The target is a DUF960 domain-containing protein, and the sequence shown may be a single domain of it.
Target sequence: MINTDMYITKGIQEHFSVPVQQVLWNIVMQREREAKKQGIKPDYLSVFHIRDTENKDEACIKLLQEEPPYSYKYRIKTKETFKKRKVYVIREDRNDIGSSYFVMLLPEEY
Starting nanobody (VHH), numbered sequentially along the chain: QVQLVESGGGLVQPGRSLRLSCAASGYTLANAILAWYRQAPGKQRELVASIFRGGSPIYADSVKGRFTISRDNGKNTVYLQMNSLKPEDTAVYYCNVPRKGYWGQGTQVTVSS

Predicted complex (target, then binder):
């Protein structure tokens, strides 16, 4: 069950709406699933850049990972304005038991 | 050789508190993410709390509001303050450096009337 292995910090709770959080979770999980099918282990660190666009009802979300290199860009419909423009999601692997948990946090909380 | 040594476990009555410590040798904890796990008999090991380099914590729902994870980088030690203990908190508690796979040997906590 996704919610038992996914955590957010106080900073995320205070600065990002639940709908935005869910979009970021969906992107991470999609990346994890697709990489697994390809036999690739994604970087434990996902860096999200979230920016307003020229359209008031839109934001751009870019996912970056470094090793292996990966990037993907989404456009989402939203009326929100983003004051925090960078979000991390980290995966912590439990190598001994073959499972993982994920934490969404602000860069300054890392 | 890296060693993590837990201490502070014991037998306590429900509603009481314990403070667990985990001291590291052979590895500097200051730049690490640290975690406490627990394992009850017949159950899988589960995350209790984790603390990031900057001091931000996360907690399992079952302990939120009762347990506090903290670190003292000067003493190379991570702590778990466990308040309002319940029988379901009975387990062996392990400290862990998640990304390195380092584990302590564990300390028993038993909460029983």
């Amino acid at each position: 069950m996704i919610n038992t292995d996914m955590y957010i910090t106080k900073g995320i709770q205070e600065h990002f709406s639940v709908p935005v959080q869910q979009v970021l979770w969906n992107i991470v999980m999609q990346r994890e699933r697709e990489a697994k099918k390809q036999g690739i282990k994604p970087d434990y660190l996902s860096v999200f850049h979230i920016r307003d666009t020229e359209n008031k009802d839109e934001a751009c979300i870019k996912l970056l990972q470094e090793e292996p290199p990966y990037s993907y860009k989404y456009r989402i419909k939203t009326k929100e304005t983003f004051k925090k423009r960078k979000v991390y999601v980290i995966r912590e692997d439990r190598n001994d038991i073959g499972s993982s948990y994920f934490v969404m946090l602000l860069p300054e909380e890392y | 050789q890296v060693q993590l040594v837990e201490s502070g476990g014991g037998l306590v009555q429900p509603g009481r508190s314990l403070r667990l410590s985990c001291a590291a040798s052979g590895y500097t904890l200051a730049n690490a993410i640290l975690a406490w796990y627990r394992q009850a008999p017949g159950k899988q090991r589960e995350l209790v709390a984790s603390i990031f380099r900057g001091g931000s914590p996360i907690y399992a729902d079952s302990v939120k509001g009762r347990f506090t994870i903290s670190r003292d980088n000067g003493k190379n030690t991570v702590y778990l303050q466990m308040n309002s203990l319940k029988p379901e908190d009975t387990a062996v508690y392990y400290c862990n450096v998640p990304r390195k796979g380092y584990w302590g040997q564990g300390t028993q906590v038993t909460v029983s009337s």
Every structure and every binding effect discussed here was computed; none was measured.

In the presence of valine in place of Phe52, binding to the target was predicted to be diminished, and by a wide margin, so the parent sequence was kept. Phe52 sits in CDR2, where its ring lay against the target's Ile90, Val103, Leu105 and Tyr110. The model could not place the mutant reliably, leaving no new contacts to compare. Valine is smaller and has no ring, so it probably fills this mostly greasy site poorly.

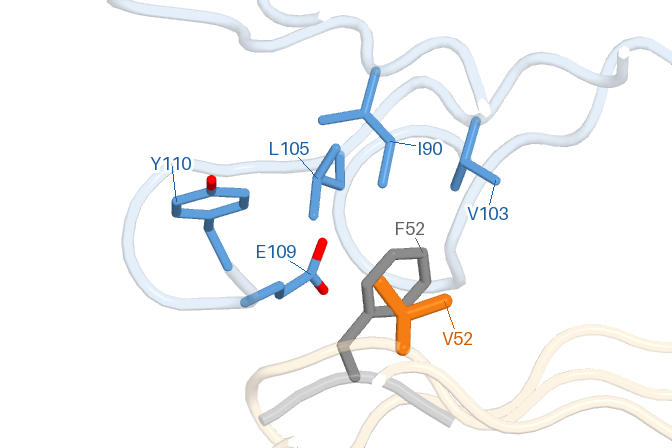
Valine in place of Phe52, with the old side chain in gray, the new one in orange, and the target's Ile90, Val103, Leu105, Glu109 and Tyr110 in blue. Dashes in these pictures mark polar contacts in a single prediction; a bond that most other predictions lack is treated as absent in the text.

Scoring of tyrosine in place of Arg53 suggested poorer binding to the target, a plain predicted loss, and the parent sequence was unchanged. Arg53 is the next residue along CDR2, and its long side chain rested against the target's Tyr110. This mutant also lacked a trustworthy placement, so its contacts cannot explain the result. One possibility is that a rigid, bulky ring is harder to accommodate here than a flexible chain.

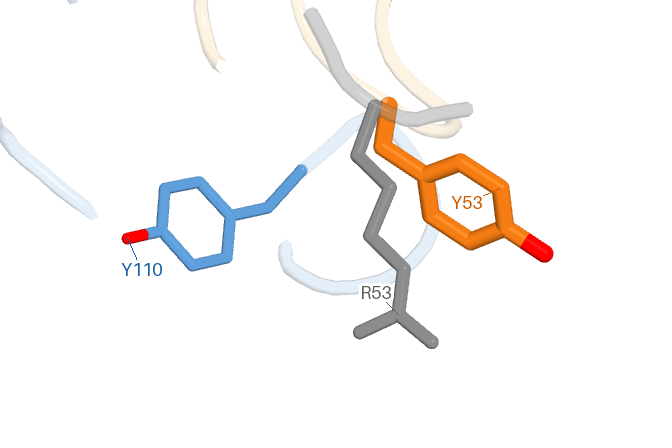
Tyrosine in place of Arg53, laid onto the pose of the earlier design, with the target's Tyr110.

Glutamine in place of Pro98 was predicted to help binding, a plain gain, and the mutant became the new parent sequence. Pro98, in CDR3, had only grazed the target's Glu92. Gln98 lay firmly against Glu92 and formed a hydrogen bond with the target's Tyr101. Next to it, the backbone of the binder's Arg99 gained a hydrogen bond to Glu92, while Phe52 gave up its contact with Ile90. The likely reason is polarity: glutamine can hydrogen-bond through its side chain, and proline cannot.

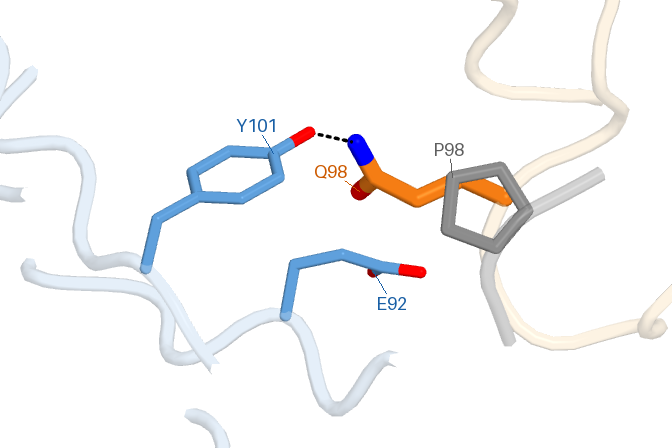
Glutamine in place of Pro98, with the target's Glu92 and Tyr101.

Serine in place of Gly54, against the parent sequence: predicted to be stronger, and by a large step. This mutant was carried forward as the parent. Gly54, in CDR2, had made only marginal contact with the target's Tyr110. Ser54 lay against the target's Glu109, its side chain hydrogen-bonded to the backbone of Glu109, and its own backbone paired with that of Tyr110. A small polar side chain appears to suit this stretch at the end of the target chain, where backbone groups are available for hydrogen bonding.

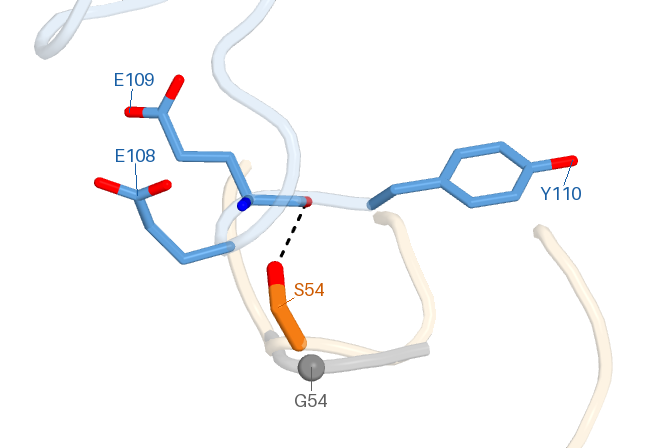
Serine in place of Gly54, with the target's Glu108, Glu109 and Tyr110.

The interaction made by the mutant with tyrosine in place of Ser54 was predicted to lose a great deal of strength against the parent sequence, which therefore stayed. The hydrogen bonds that Ser54 made with the target's Glu109 and Tyr110 were gone, and Tyr54 merely brushed Glu108 and Tyr110. Elsewhere, the side chain of the binder's Arg99 picked up a hydrogen bond to the backbone of the target's Arg91, which evidently did not compensate. Tyrosine is probably too large to sit as close to the target here as serine did.

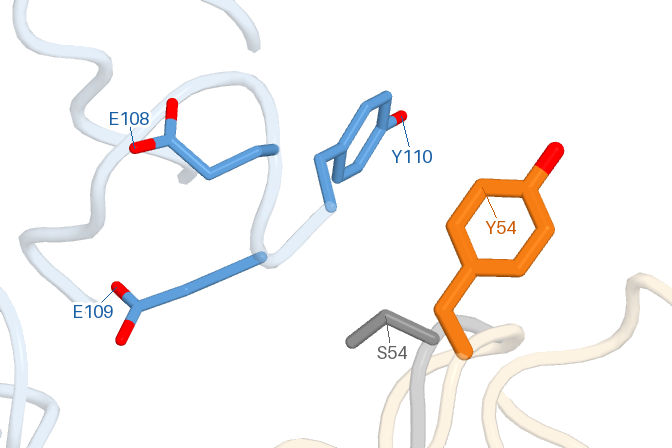
Tyrosine in place of Ser54, with the target's Glu108, Glu109 and Tyr110.

In the mutant with proline in place of Phe52, recognition of the target was predicted to be much poorer, and the parent sequence stood. In this parent, Phe52 lay against the target's Val103, Leu105 and Tyr110. No dependable placement emerged for the mutant, so there is no new interface to read. Proline removes the aromatic ring and also restricts the backbone of the CDR2 loop; either change could be responsible.

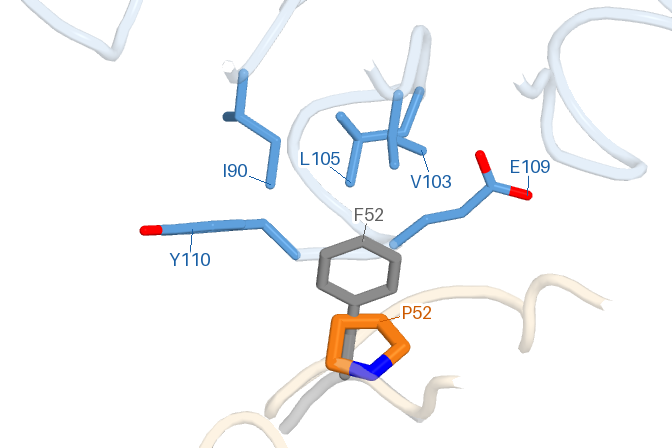
Proline in place of Phe52, laid onto the pose of the earlier design, with the target's Ile90, Val103, Leu105, Glu109 and Tyr110.

In the presence of leucine in place of Phe52, binding to the target was predicted to be diminished, a plain loss, and the mutant was not adopted. Leu52 kept the contact with the target's Leu105 and added one with Glu109, but those with Val103 and Tyr110 were lost. Leucine is hydrophobic and fairly large, so greasiness alone seems insufficient at this position; the flat aromatic ring probably matters too.

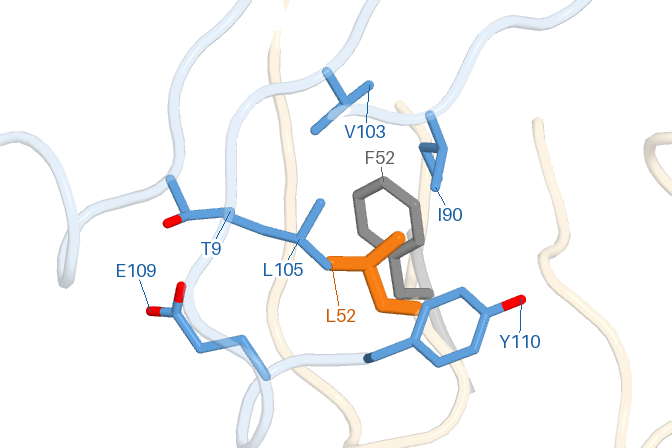
Leucine in place of Phe52, with the target's Thr9, Ile90, Val103, Leu105, Glu109 and Tyr110.

Scoring of phenylalanine in place of Tyr59 suggested essentially unchanged binding to the target, and the parent sequence was retained. Tyr59 lies at the end of CDR2, on the fringe of the interface, where it made only slight contact with the target's Tyr7. Phe59 did the same. The two side chains differ by a single hydroxyl group, which apparently does no important work here.

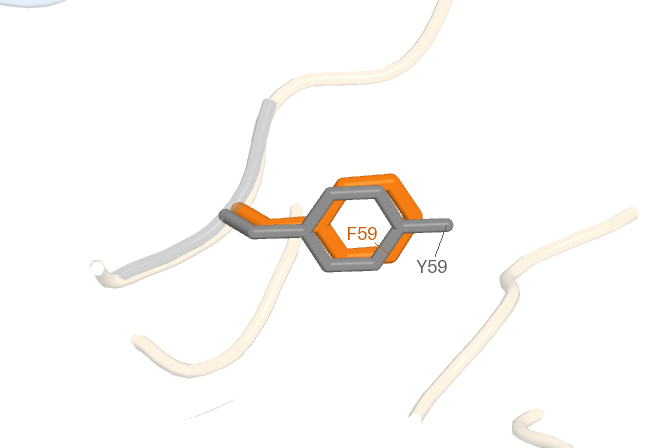
Phenylalanine in place of Tyr59, with no target residue close enough to be drawn.

Phenylalanine in place of Ile58 was predicted to be neutral for binding, and the parent sequence did not change. Ile58, in CDR2, rested against the target's Tyr7 and Val103. Phe58 kept both contacts and reached Tyr101 as well, while the binder's Phe52 gained contact with Glu109. The added contacts brought no predicted benefit, and the structure does not show why. Both side chains are hydrophobic, which fits a surface made of Tyr7, Tyr101 and Val103.

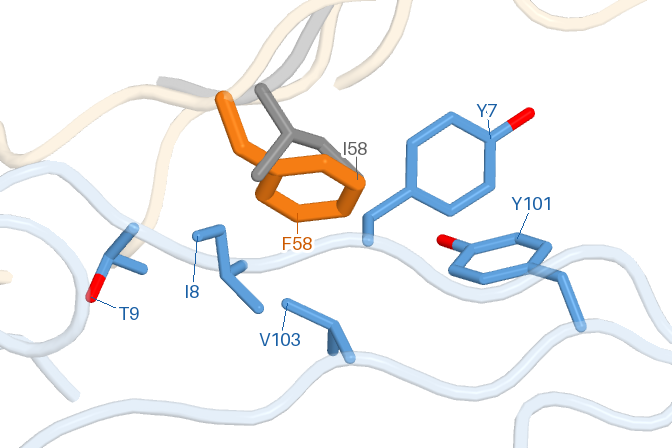
Phenylalanine in place of Ile58, with the target's Tyr7, Ile8, Thr9, Tyr101 and Val103.

Asparagine in place of Gln98, against the parent sequence: predicted to be equivalent, so the parent was kept. In CDR3, Gln98 lay against the target's Glu92 and hydrogen-bonded to Tyr101. Asn98 retained the hydrogen bond but lost the contact with Glu92, as might be expected of a side chain one carbon shorter. The hydrogen bond to Tyr101 may therefore be the more useful of the two interactions.

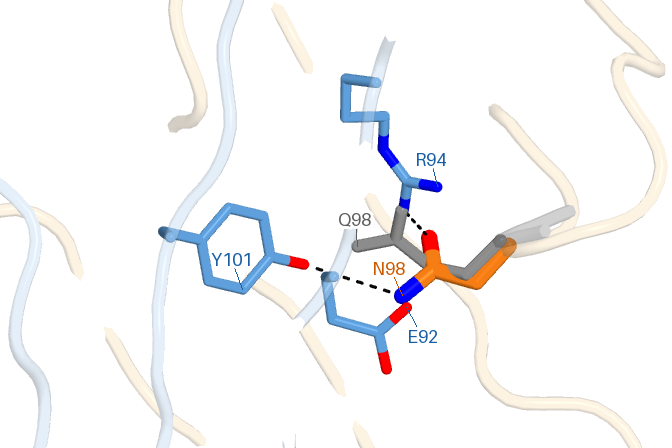
Asparagine in place of Gln98, with the target's Glu92, Arg94 and Tyr101.

The interaction made by the mutant with threonine in place of Ser56 was predicted to keep the strength of the parent sequence, which was left as it was. Ser56, in CDR2, rested against the target's Glu109. Thr56 held that contact and added one with the target's Thr9. Threonine has the same hydroxyl group as serine plus one methyl group, a modest increase in size that the site seems to tolerate without profiting from it.

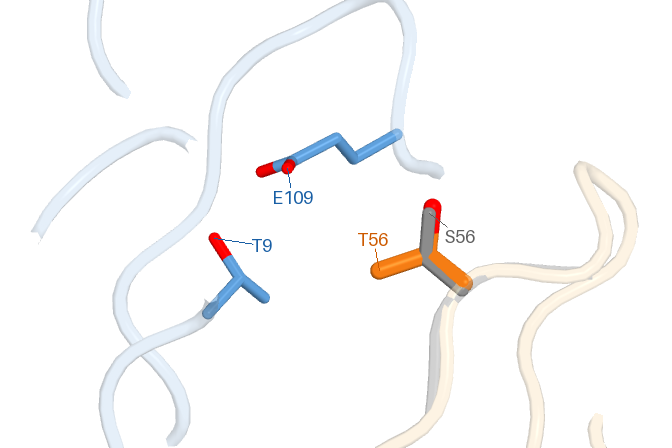
Threonine in place of Ser56, with the target's Thr9 and Glu109.

In the mutant with asparagine in place of Phe52, recognition of the target was predicted to be much poorer, and the substitution was dropped. The parent's Phe52 was still lying against Val103, Leu105 and Tyr110 of the target. The mutant could not be placed with confidence, so the lost contacts cannot be itemized. Asparagine is small, polar and without a ring, a poor match for the hydrophobic side chains of Val103 and Leu105.

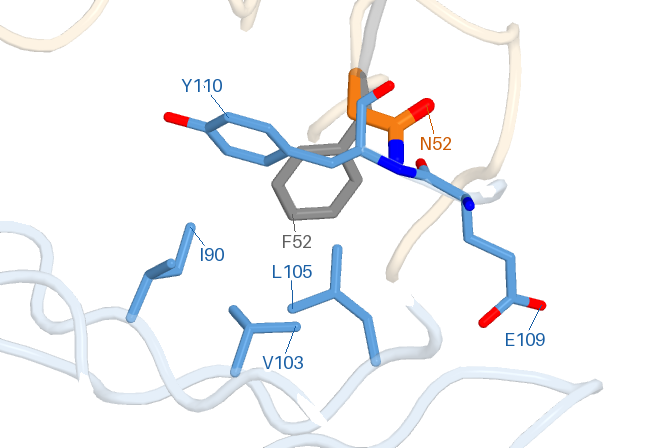
Asparagine in place of Phe52, laid onto the pose of the earlier design, with the target's Ile90, Val103, Leu105, Glu109 and Tyr110.

In the presence of glutamine in place of Arg53, binding to the target was predicted to be unaffected, and the parent sequence remained. Arg53 had rested against the target's Tyr110, whereas Gln53 only skimmed it. Glutamine is polar and flexible like arginine but carries no charge, so neither the positive charge nor the full contact with Tyr110 appears to be essential at this point in CDR2.

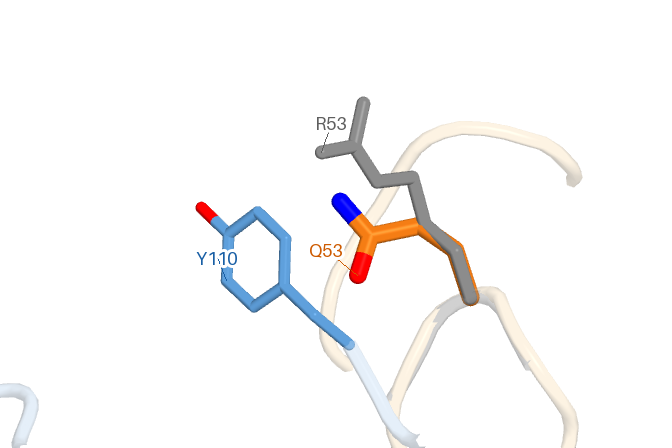
Glutamine in place of Arg53, with the target's Tyr110.

Scoring of phenylalanine in place of Arg99 suggested far poorer binding to the target, and the parent sequence held its place. Arg99, in CDR3, lay against the target's Tyr44. Phe99 kept that contact and added Ile90, Arg91 and Glu92, yet the backbone pairing between the binder's Ser54 and the target's Tyr110 disappeared. More contact did not mean better predicted binding. A likely reason is that the substitution replaced a positive charge near the acidic Glu92 with a neutral, greasy ring.

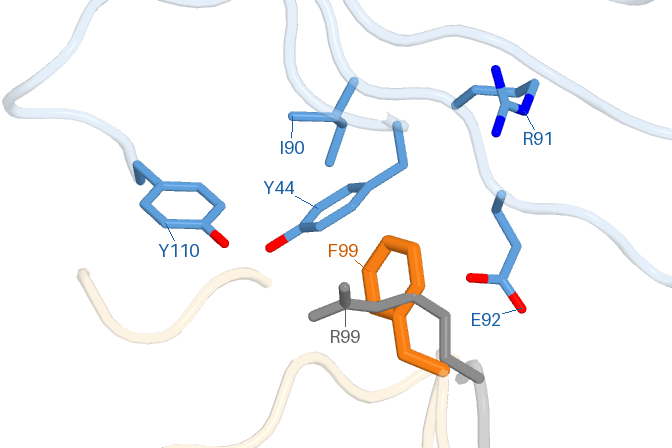
Phenylalanine in place of Arg99, with the target's Tyr44, Ile90, Arg91, Glu92 and Tyr110.

Serine in place of Arg99 was predicted to hurt binding, a plain loss, and the parent sequence was retained. Ser99 hydrogen-bonded to the target's Glu92 through both its backbone and its side chain, but it no longer reached Tyr44. Serine is polar but short and uncharged. The loss of arginine's length and positive charge probably outweighed the hydrogen bonds to Glu92.

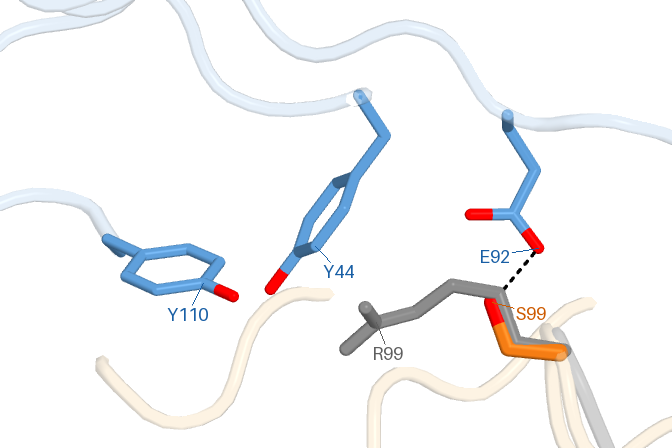
Serine in place of Arg99, with the target's Tyr44, Glu92 and Tyr110.

Tyrosine in place of Phe52, against the parent sequence: predicted to be stronger, a plain gain, and the mutant became the parent. Tyr52 kept the contacts with the target's Val103, Leu105 and Tyr110 and added a hydrogen bond to Glu92. Around it, the binder's Ile58 and Gln98 both came to rest against Tyr101, Arg99 gained a hydrogen bond to Tyr110, and Gln98 moved off Glu92. Tyrosine preserves the aromatic ring and adds a hydroxyl group, which probably accounts for the gain.

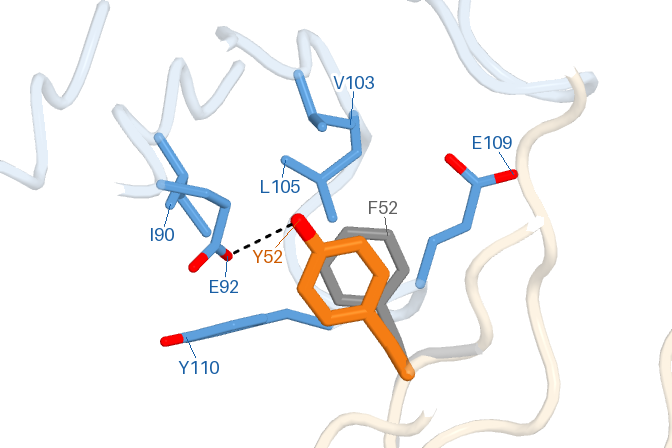
Tyrosine in place of Phe52, with the target's Ile90, Glu92, Val103, Leu105, Glu109 and Tyr110.

The interaction made by the mutant with lysine in place of Ile33 was predicted to lose much of its strength against the parent sequence, which was kept. Ile33, in CDR1, had only light contact with the target's Glu92 and Tyr110. Lys33 formed a salt bridge with Glu92 and a hydrogen bond to Tyr101. In exchange, the binder's Tyr37 lost its hydrogen bond to the target's Arg94, and Ile58 and Gln98 lost their contacts with Tyr101. The new charge pair looks favorable in isolation; perhaps a long, charged side chain disturbed the neighboring contacts.

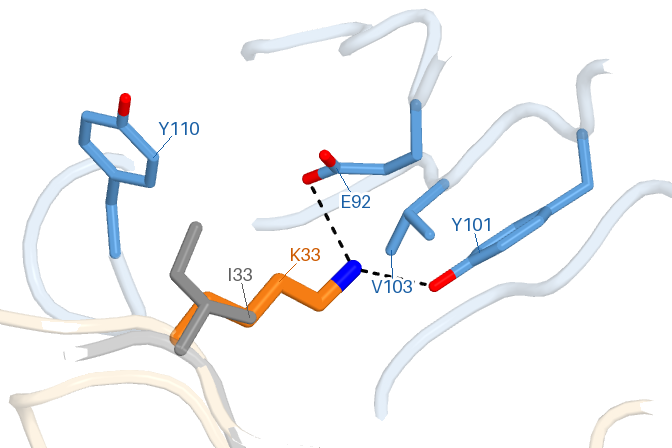
Lysine in place of Ile33, with the target's Glu92, Tyr101, Val103 and Tyr110.

In the mutant with isoleucine in place of Ser56, recognition of the target was predicted to be poorer, a plain loss, and the parent sequence was unchanged. Ile56 lay against the target's Thr9 and Glu109, the same two residues that threonine had touched at this position without a predicted penalty. Contacts alone therefore do not explain the difference. Isoleucine lacks the hydroxyl group that serine and threonine share, and a purely greasy side chain probably suits the acidic Glu109 less well.

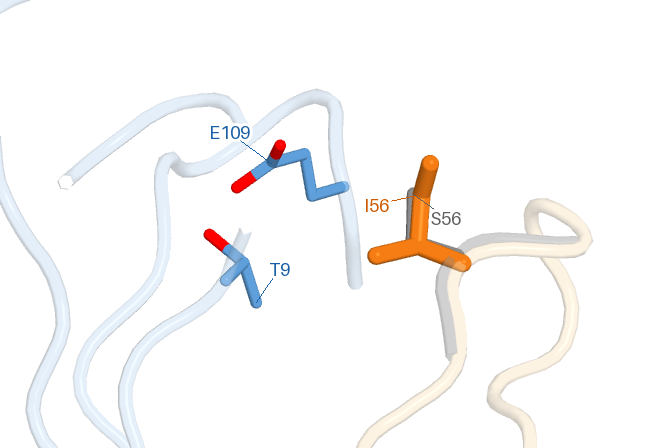
Isoleucine in place of Ser56, with the target's Thr9 and Glu109.

In the presence of isoleucine in place of Pro57, binding to the target was predicted to be greatly diminished, and the parent sequence stood. Pro57, in CDR2, only grazed the target's Thr9, and so did Ile57. The changes appeared around it: Tyr52 lost contact with Val103, and Ile58 and Gln98 lost contact with Tyr101, although the side chain of Ser56 gained a hydrogen bond to the backbone of Glu109. Proline's rigidity may help hold the loop in a suitable shape.

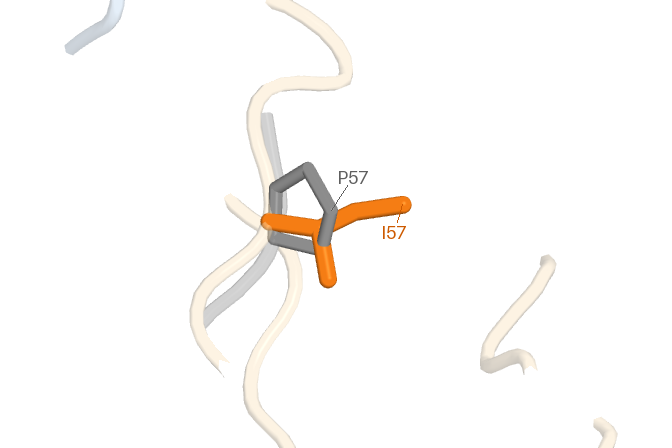
Isoleucine in place of Pro57, with no target residue close enough to be drawn.

The best design overall was thus the parent sequence carrying Gln98, Ser54 and Tyr52, predicted to bind far more strongly than the starting nanobody.
Final sequence: QVQLVESGGGLVQPGRSLRLSCAASGYTLANAILAWYRQAPGKQRELVASIYRSGSPIYADSVKGRFTISRDNGKNTVYLQMNSLKPEDTAVYYCNVQRKGYWGQGTQVTVSS

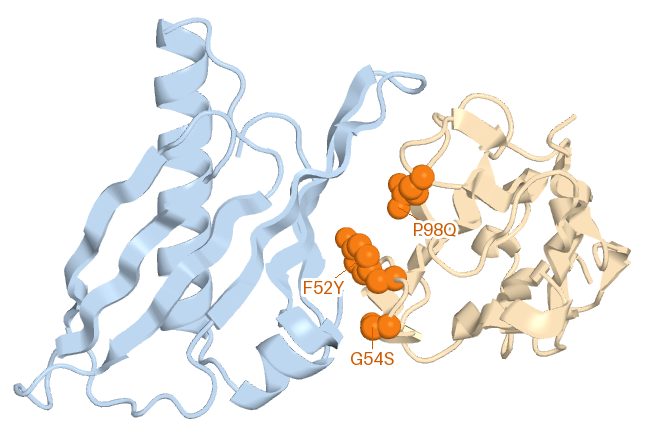
The whole final complex, with the target in pale blue, the binder in pale orange, and the side chains that differ from the start shown as orange spheres.

For this target, the predictions favor an aromatic side chain at position 52, set against Val103, Leu105 and Tyr110. Tyrosine did best, with its added hydrogen bond to Glu92; valine, leucine, proline and asparagine were all predicted to be worse than phenylalanine. Position 54 favors a small polar residue: serine improved on glycine, while tyrosine forfeited the gain. Position 56 also favors something small with a hydroxyl group, with serine and threonine equivalent and isoleucine worse.

In CDR3, position 98 favors a side chain that can hydrogen-bond to Tyr101, and glutamine and asparagine served equally well. Position 99 favors arginine, which in the final model forms a salt bridge with Glu92 and a hydrogen bond to Tyr110; neither phenylalanine nor serine replaced it successfully. Position 58 needs a hydrophobic side chain against Tyr7, Tyr101 and Val103, though only isoleucine and phenylalanine were compared.

Some positions matter despite touching little. Pro57 is best left alone, and lysine is best avoided at position 33, even though it can pair with Glu92. Position 53 accepts arginine or glutamine, while tyrosine fared worse there in the starting background. Position 59 accepts tyrosine or phenylalanine. Above all, the predictions advise against judging a substitution by its own new contacts: Phe99 and Lys33 both gained them while the design as a whole was predicted to bind much less well.